The binder covers a mostly helical patch on its target, where tyrosines and small residues sit beside a stretch of strand and a loop rich in arginine. That target is a PadR N-terminal domain-containing transcription regulator from Bacteroidetes bacterium CG12_big_fil_rev_8_21_14_0_65_60_17. Every structure and binding outcome here is computed, not measured.

The target sequence: MSTKSLTGASITAVILSILQNGDSYGYDIISQVRERSGSQIEWKAGSLYPVMHRMQTNGWIEDYWLEPEGERRRRYYRITEKGRTALAQERQKWMMFHNILVGLWGDTGPVPEAS

The starting 70-residue minibinder: SEEERKFLYYVEVFRYFYVDDDDEKRKAKKVAAALFAKIKSGKISYREAIRKLFRTFGIPEDEFELFIDV

This is the structural model for those sequences.
């Protein structure tokens, strides 16, 4: 039984969350991840391309071209209604993993006294 | 060669993120072909070729710095 890569699911959730906060373009998405990770995660366009393409194929994002006043024409992406649904599901999975990990981390160190 | 393969891949990625209409697609294809010939003759690296592609389309240098994959 094949399963979707956990790394791919993480990347998808990040991109959808960025777009939920506002439409964006490839360079800006990469910049936002770099900044939010303290430069620990430096995505490149070559790594982003297959994920973005898959998300478009799934109908989770759609693109349009925008030429802001005084700026160069760019390919922008926006989250769709399907994308918002997918994001909600991914957030639920992340919260589940968070709860599991927090529980396990407590088991490997001083056990917090039940309050 | 590795340089040639890397160049062709990044041209595809460039077209995905930056190239809109059929005129831009034709321009990108023509410019990429000229740059590819320079890579084959050893005159430039794939990174230099992609940088020239960015300049041809008026894309700022800081966007190029975040574009090239490892």
């Amino acid at each position: 039984m094949s399963t979707k890569s956990l790394t791919g699911a993480s990347i998808t959730a990040v991109i959808l969350s960025i777009l939920q906060n506002g439409d964006s373009y490839g360079y800006d998405i990469i910049s936002q991840v770099r900044e939010r990770s303290g430069s620990q995660i430096e995505w490149k366009a070559g790594s982003l391309y297959p994920v973005m393409h898959r998300m478009q194929t799934n109908g989770w994002i759609e693109d349009y071209w925008l030429e802001p006043e005084g700026e160069r024409r760019r390919r922008y992406y926006r989250i769709t209604e399907k994308g918002r649904t997918a994001l909600a599901q991914e957030r639920q999975k992340w919260m589940m993993f968070h709860n599991i990990l927090v529980g396990l981390w407590g088991d490997t160190g001083p056990v917090p006294e039940a309050s | 060669s590795e340089e040639e393969r890397k160049f062709l891949y990044y041209v595809e990625v460039f077209r995905y993120f930056y190239v809109d209409d059929d005129d831009e697609k034709r321009k990108a294809k023509k410019v990429a072909a000229a740059l590819f010939a320079k890579i084959k003759s050893g005159k430039i690296s794939y990174r230099e070729a992609i940088r020239k592609l960015f300049r041809t389309f008026g894309i700022p240098e800081d966007e190029f710095e975040l574009f090239i994959d490892v």

The binder's first helix lies across the target's A45, G46 and Y49, the following loop reaches target W65 and R73, and its fourth helix meets target Y27. Each trial mutates the incumbent, the best binder so far, and is compared with it.

Could V to M at position 13, F to W at 17 and V to F at 19 weaken the interaction? Yes, the prediction is weaker binding. In the incumbent, V13 and F17 on the first helix both rest against target A45 and Y49, while V19 only grazes target W65. All three replacements are larger, so crowding is plausible, but the variant cannot be placed reliably enough to tell.

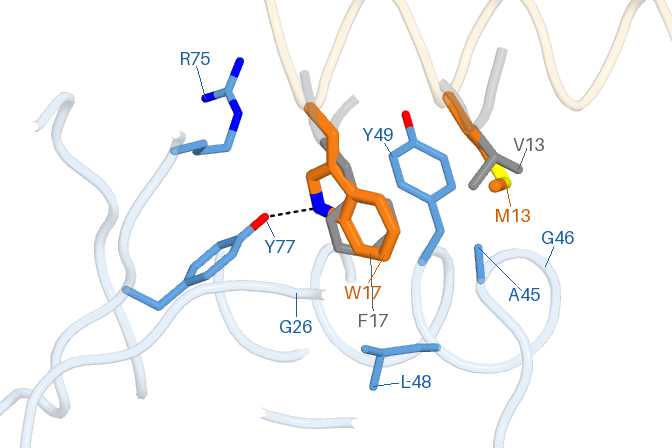
F to W at 17 and V to M at 13 near target A45, G46 and Y49, with old side chains gray, new ones orange and target residues blue. Dashes in these pictures mark polar contacts in a single prediction; the description keeps to bonds found in a majority of the models.

Is the variant with D to R at position 62 worse at binding than the incumbent? No, it is predicted to be about equivalent. On the fourth helix, arginine keeps the aspartate's hydrogen bond to target Y27 and also lies against that residue. This position seems to tolerate either charge, and the incumbent stays.

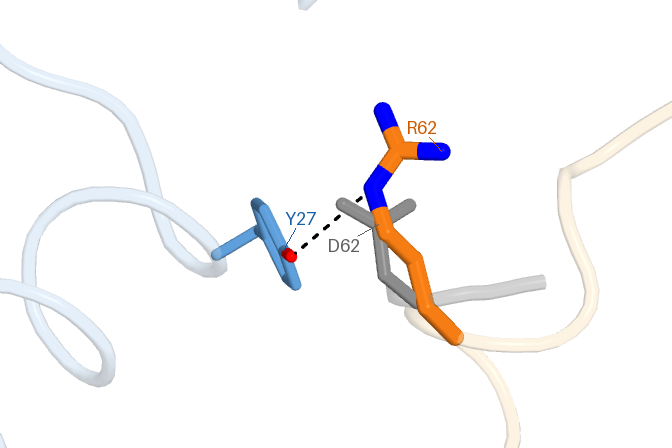
D to R at 62 beside target Y27.

If L to D at position 66 went into the binder, would the complex be more or less stable? More stable, in the model. This fourth-helix leucine touches target Y27 and I30. Aspartate keeps those contacts and adds salt bridges to target R34 and K44, so it probably suits the positive surroundings better. New backbone hydrogen bonds join binder D66 to target A45 and binder F67 to target G46, although binder D62 loses its bond to target Y27. The mutation is carried forward.

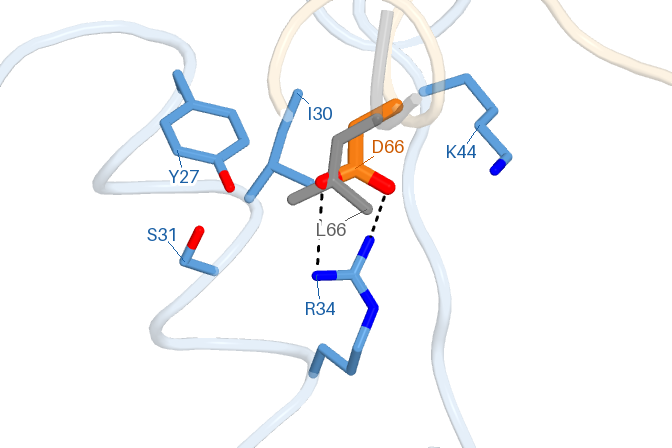
L to D at 66 among target Y27, I30, R34 and K44.

Does the variant with I to G at position 59, D to V at 66 and D to I at 69 bind more tightly? No, predicted binding is far weaker. In the incumbent, I59 leans on target R72, D66 pairs with target R34 and K44, and D69 hydrogen bonds to target S47. The variant has no trustworthy placement, but stripping two acids from around the target's K44 may contribute.

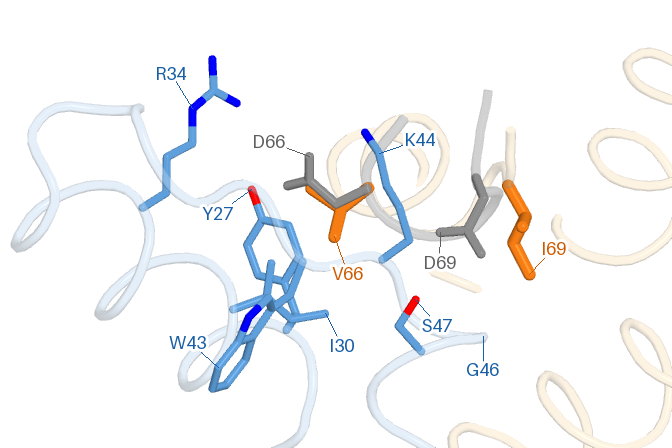
D to V at 66 and D to I at 69 near target R34, K44 and S47.

Does D to E at position 20 reduce affinity? No, predicted affinity seems steady. The longer loop residue keeps the salt bridge to target R73 and trades a hydrogen bond with target W65 for extra packing against R73. Either acid appears to serve, and the incumbent stands.

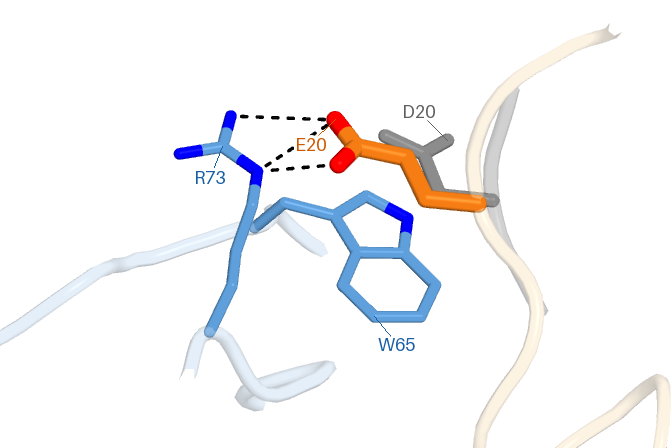
D to E at 20 beside target W65 and R73.

Do V to S at position 13, F to L at 17 and D to Y at 69 help or harm binding? They are predicted to harm it greatly. Binder F17 nestles among target G26, A45, L48, Y49 and Y77, whereas leucine reaches only A45. Serine gains a hydrogen bond to target G46 but gives up valine's contacts with A45 and Y49, and the new tyrosine loses the bond to target S47. Thinner hydrophobic packing is a likely cause, though no mutation is isolated.

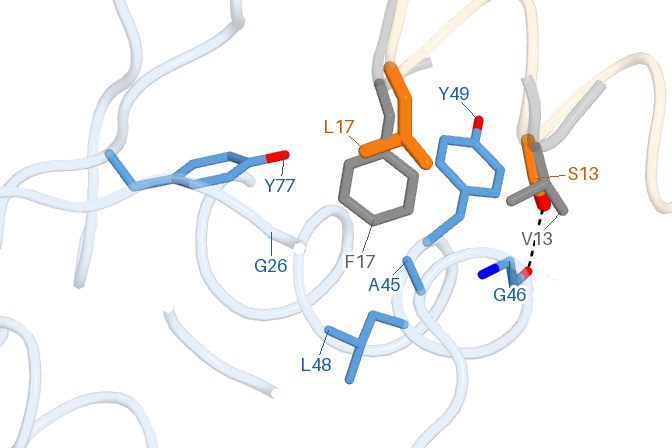
F to L at 17 and V to S at 13 against target A45, G46, L48 and Y49.

Could Y to V at position 18, D to G at 20 and D to W at 66 weaken the interaction? Yes, they likely weaken it in the model. Position 18 has little contact either way. Glycine gives up the salt bridge to target R73, and tryptophan still covers target Y27 and I30 but cannot pair with R34 or K44. Binder E24 picks up target R73, apparently without making good the losses.

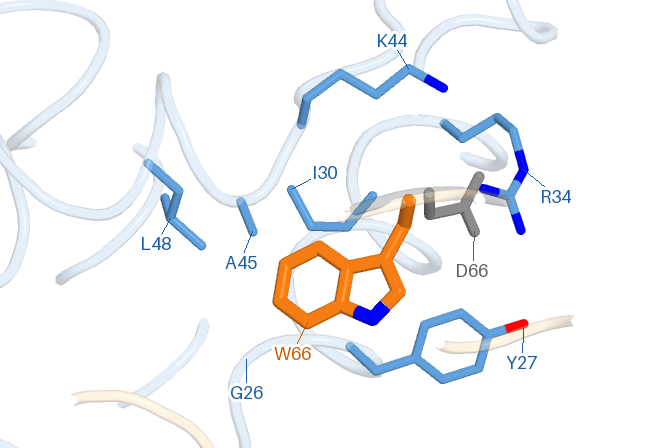
D to W at 66 among target Y27, I30, R34 and K44.

Is the variant with D to E at position 20, I to L at 59 and V to N at 70 worse than the incumbent? No, it is predicted to be better, and all three mutations stay. E20 retains the salt bridge to target R73, L59 rests on target R72 as isoleucine did, and position 70 makes no lasting contact. Binder D69 even loses its bond to target S47. The contacts do not explain the gain, and glutamate alone made no clear difference.

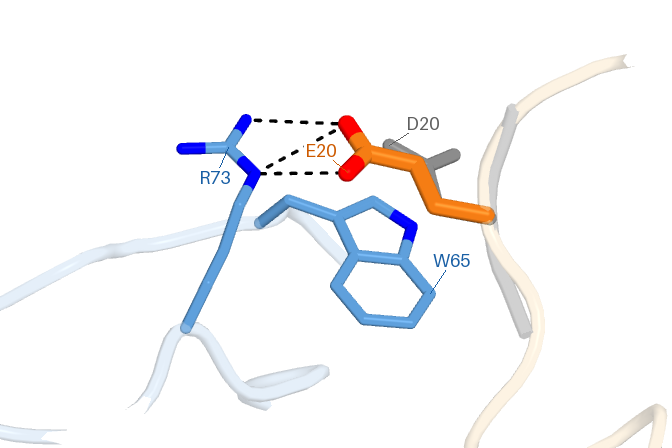
D to E at 20 with target W65 and R73.

With E to Q at position 12, E to N at 63 and I to T at 68, would the complex be more or less stable? Much less stable, by prediction. Q12 preserves the hydrogen bond to target Y49, and position 68 still just brushes target K44. The neutral N63, however, loses the salt bridge to target R74, making it the leading suspect. Backbone bonds to target R72 and A45 also disappear.

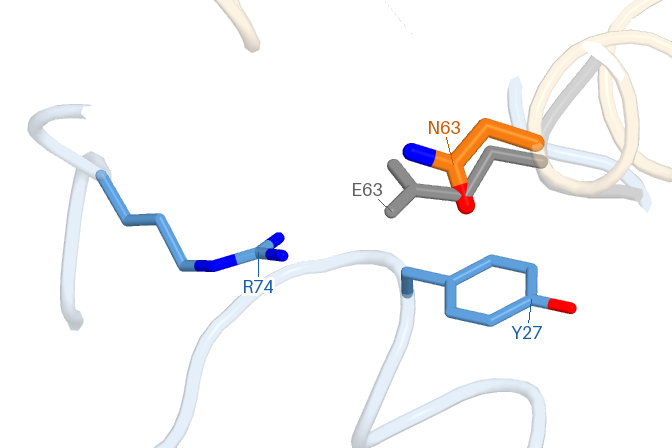
E to N at 63 near target Y27 and R74.

Do V to P at position 19, K to P at 25 and R to K at 55 make the binder hold more tightly? No, binding is expected to be far weaker. The original residues have little or no contact with the target, and no dependable complex emerges. Proline restricts the backbone and lacks an amide hydrogen, so it may disturb the loop at 19 or the second helix at 25.

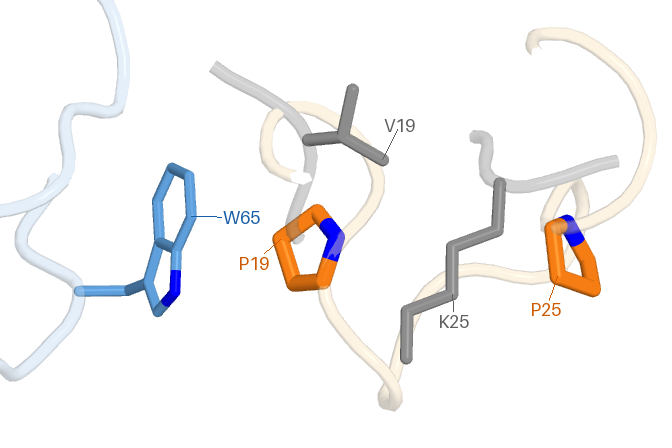
V to P at 19 and K to P at 25, laid onto the incumbent's pose, with target W65.

Do E to K at position 12, D to P at 21 and R to K at 55 reduce affinity? No, computed affinity seems to increase, giving a new incumbent. K12 stays against target Y49 without glutamate's hydrogen bond, P21 skims target W65, and position 55 remains out of contact. Proline might steady the loop, or shedding two acids might suit the arrangement of charges, but the contacts offer no clear reason.

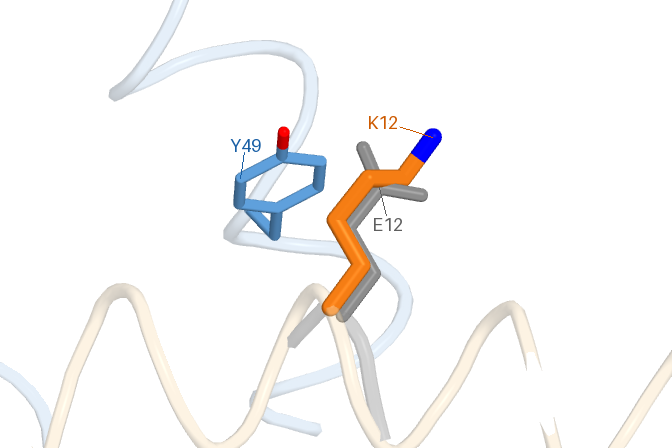
E to K at 12 beside target Y49.

Do Y to T at position 9, Y to V at 16 and V to Y at 19 help or harm binding? They harm it severely in the prediction. In the incumbent, Y9 hydrogen bonds to the backbone of target G46, and V19 to target R75. Binder Y16 spans target Y49, M52, H53 and Y77 and hydrogen bonds to Q56. The variant's position is uncertain, but short, branched side chains probably cannot match either tyrosine's reach.

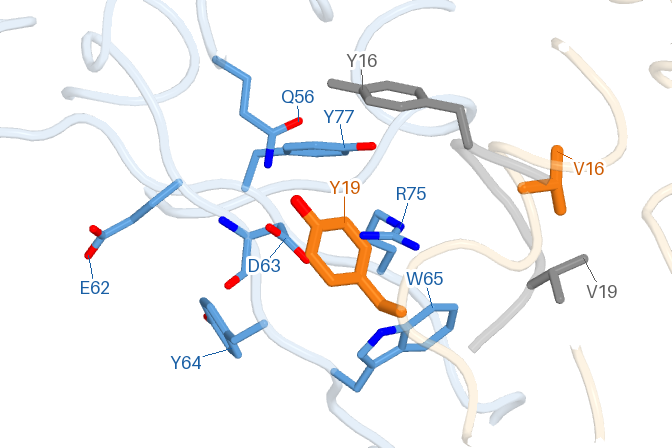
Y to V at 16 and V to Y at 19, overlaid on the incumbent's pose, near target Q56, W65, R75 and Y77.

Could F to L at position 64 weaken the interaction? Unlikely; predicted binding stays similar. Neither side chain at this fourth-helix position keeps contact with the target. Binder Y10 gains a contact with target G46 and binder D66 a salt bridge to target K44, with no clear benefit, so the incumbent remains.

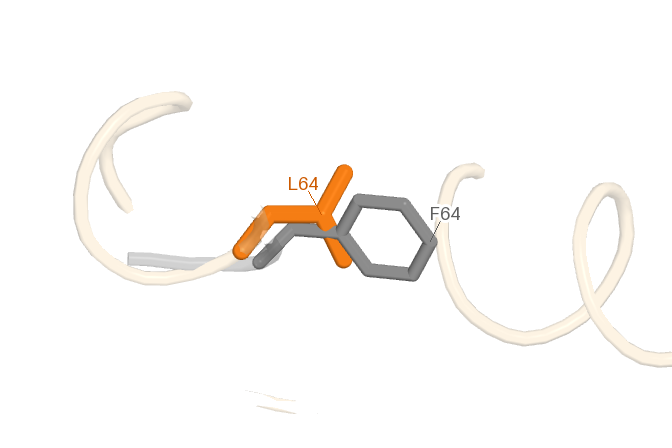
F to L at 64, with no target residue close enough to draw.

Is the variant with E to A at position 20 worse at binding? Yes, it is predicted to be far worse. Alanine still touches target W65 but loses both the packing and the salt bridge with R73, and binder Y9, Y16 and F67 each lose a contact too. Since aspartate and glutamate performed alike, the negative charge probably anchors this loop.

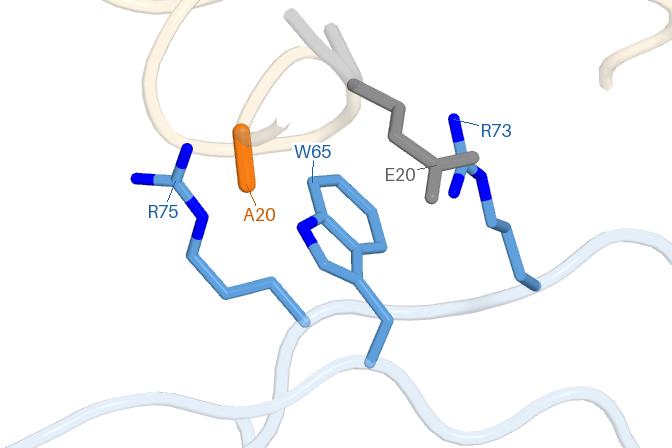
E to A at 20 near target W65, R73 and R75.

If Y to T at position 9, K to R at 12 and Y to R at 16 went in, would the complex be more or less stable? Far less stable, according to the model. All three original residues lie against target Y49, and the variant finds no convincing placement. Arginine is long enough for position 16, but may be a poor substitute for a ring, especially with its charge near target R75. The loss of binder Y9 could matter as well.

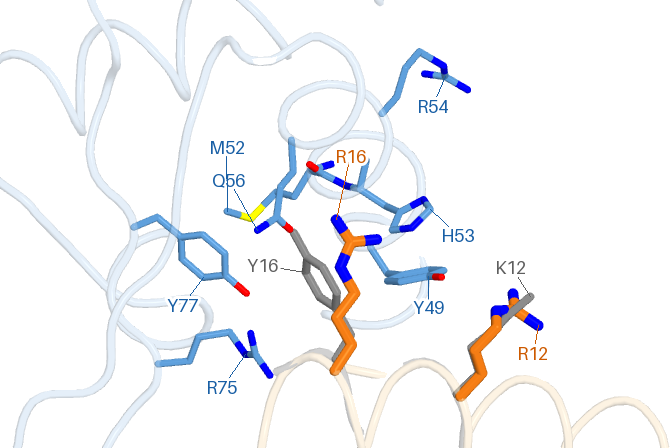
Y to R at 16 and K to R at 12, set onto the incumbent's pose, near target Y49, H53 and R75.

Does the variant with D to G at position 22, D to R at 62 and I to V at 68 bind more tightly? Yes, tighter binding is predicted, and the mutations are kept. D62 hardly reaches target Y27 in the incumbent, whereas arginine packs and hydrogen bonds there, despite the like charge of nearby target R34. Position 22 stays clear of the target and 68 remains marginal. Arginine alone was neutral in an earlier design, so it cannot simply take the credit.

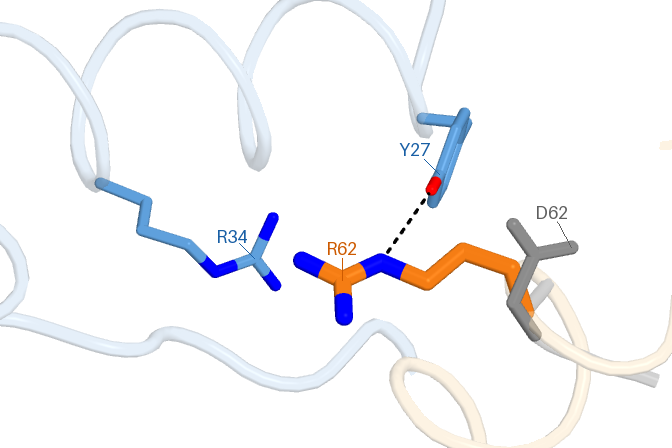
D to R at 62 near target Y27 and R34.

Do Y to D at position 10, Y to L at 16 and F to D at 17 reduce affinity? Yes, predicted affinity drops sharply. The incumbent's Y10 touches target G46, while Y16 and F17 together cover target Y49, M52 and Y77. The variant cannot be positioned with confidence, but removing three rings and putting a charge into F17's hydrophobic site plausibly undoes the central packing.

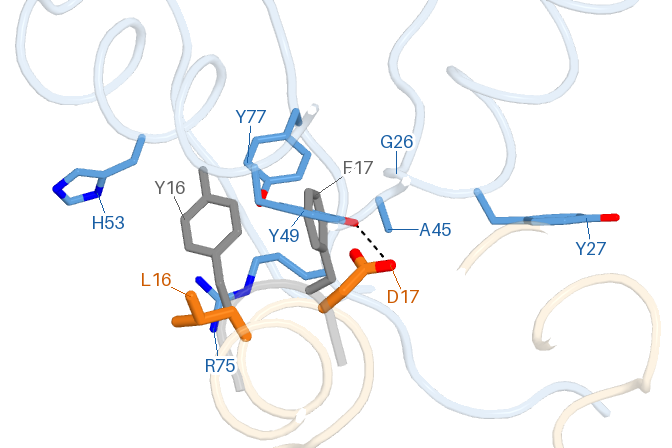
F to D at 17 and Y to L at 16 near target A45, Y49, H53 and Y77.

The best design overall is the incumbent that gained G22, R62 and V68. It also carries K12, E20, P21, K55, L59, D66 and N70. Its interface is confidently modelled, and it is predicted to bind far better than the start.

Its sequence: SEEERKFLYYVKVFRYFYVEPGDEKRKAKKVAAALFAKIKSGKISYREAIRKLFKTFGLPEREFEDFVDN

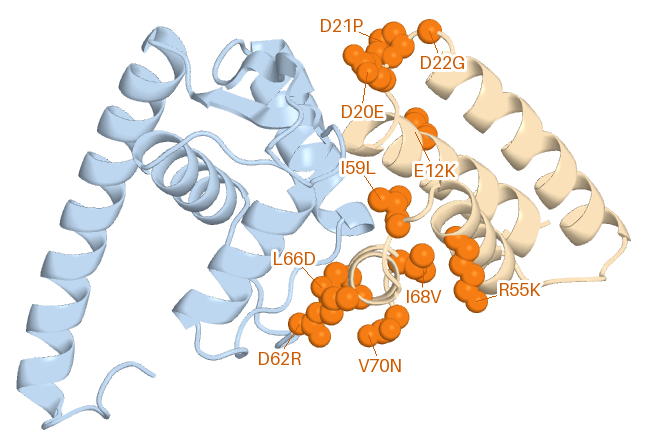
The final complex, with the target pale blue, the binder pale orange and side chains that differ from the start as orange spheres.

For this target, the predictions favor an aromatic center flanked by acids. On the binder's first helix, keep Y9, Y16 and F17 around target Y49, with a compact V13 over target A45 and G46. These were only changed in groups, so their individual importance is inferred. Single mutations give firmer support for an acid at binder position 20, facing target R73, and aspartate at 66, facing target R34. Binder E63, paired with target R74, also looks worth keeping, while positions 62 and 64 are more forgiving.

The predictions argue against neutralizing those acids, shrinking or charging the central aromatics, or enlarging positions 13, 17 and 19 together. Proline depends on location: it appears in an improved design at 21, but in a much poorer one at 19 and 25.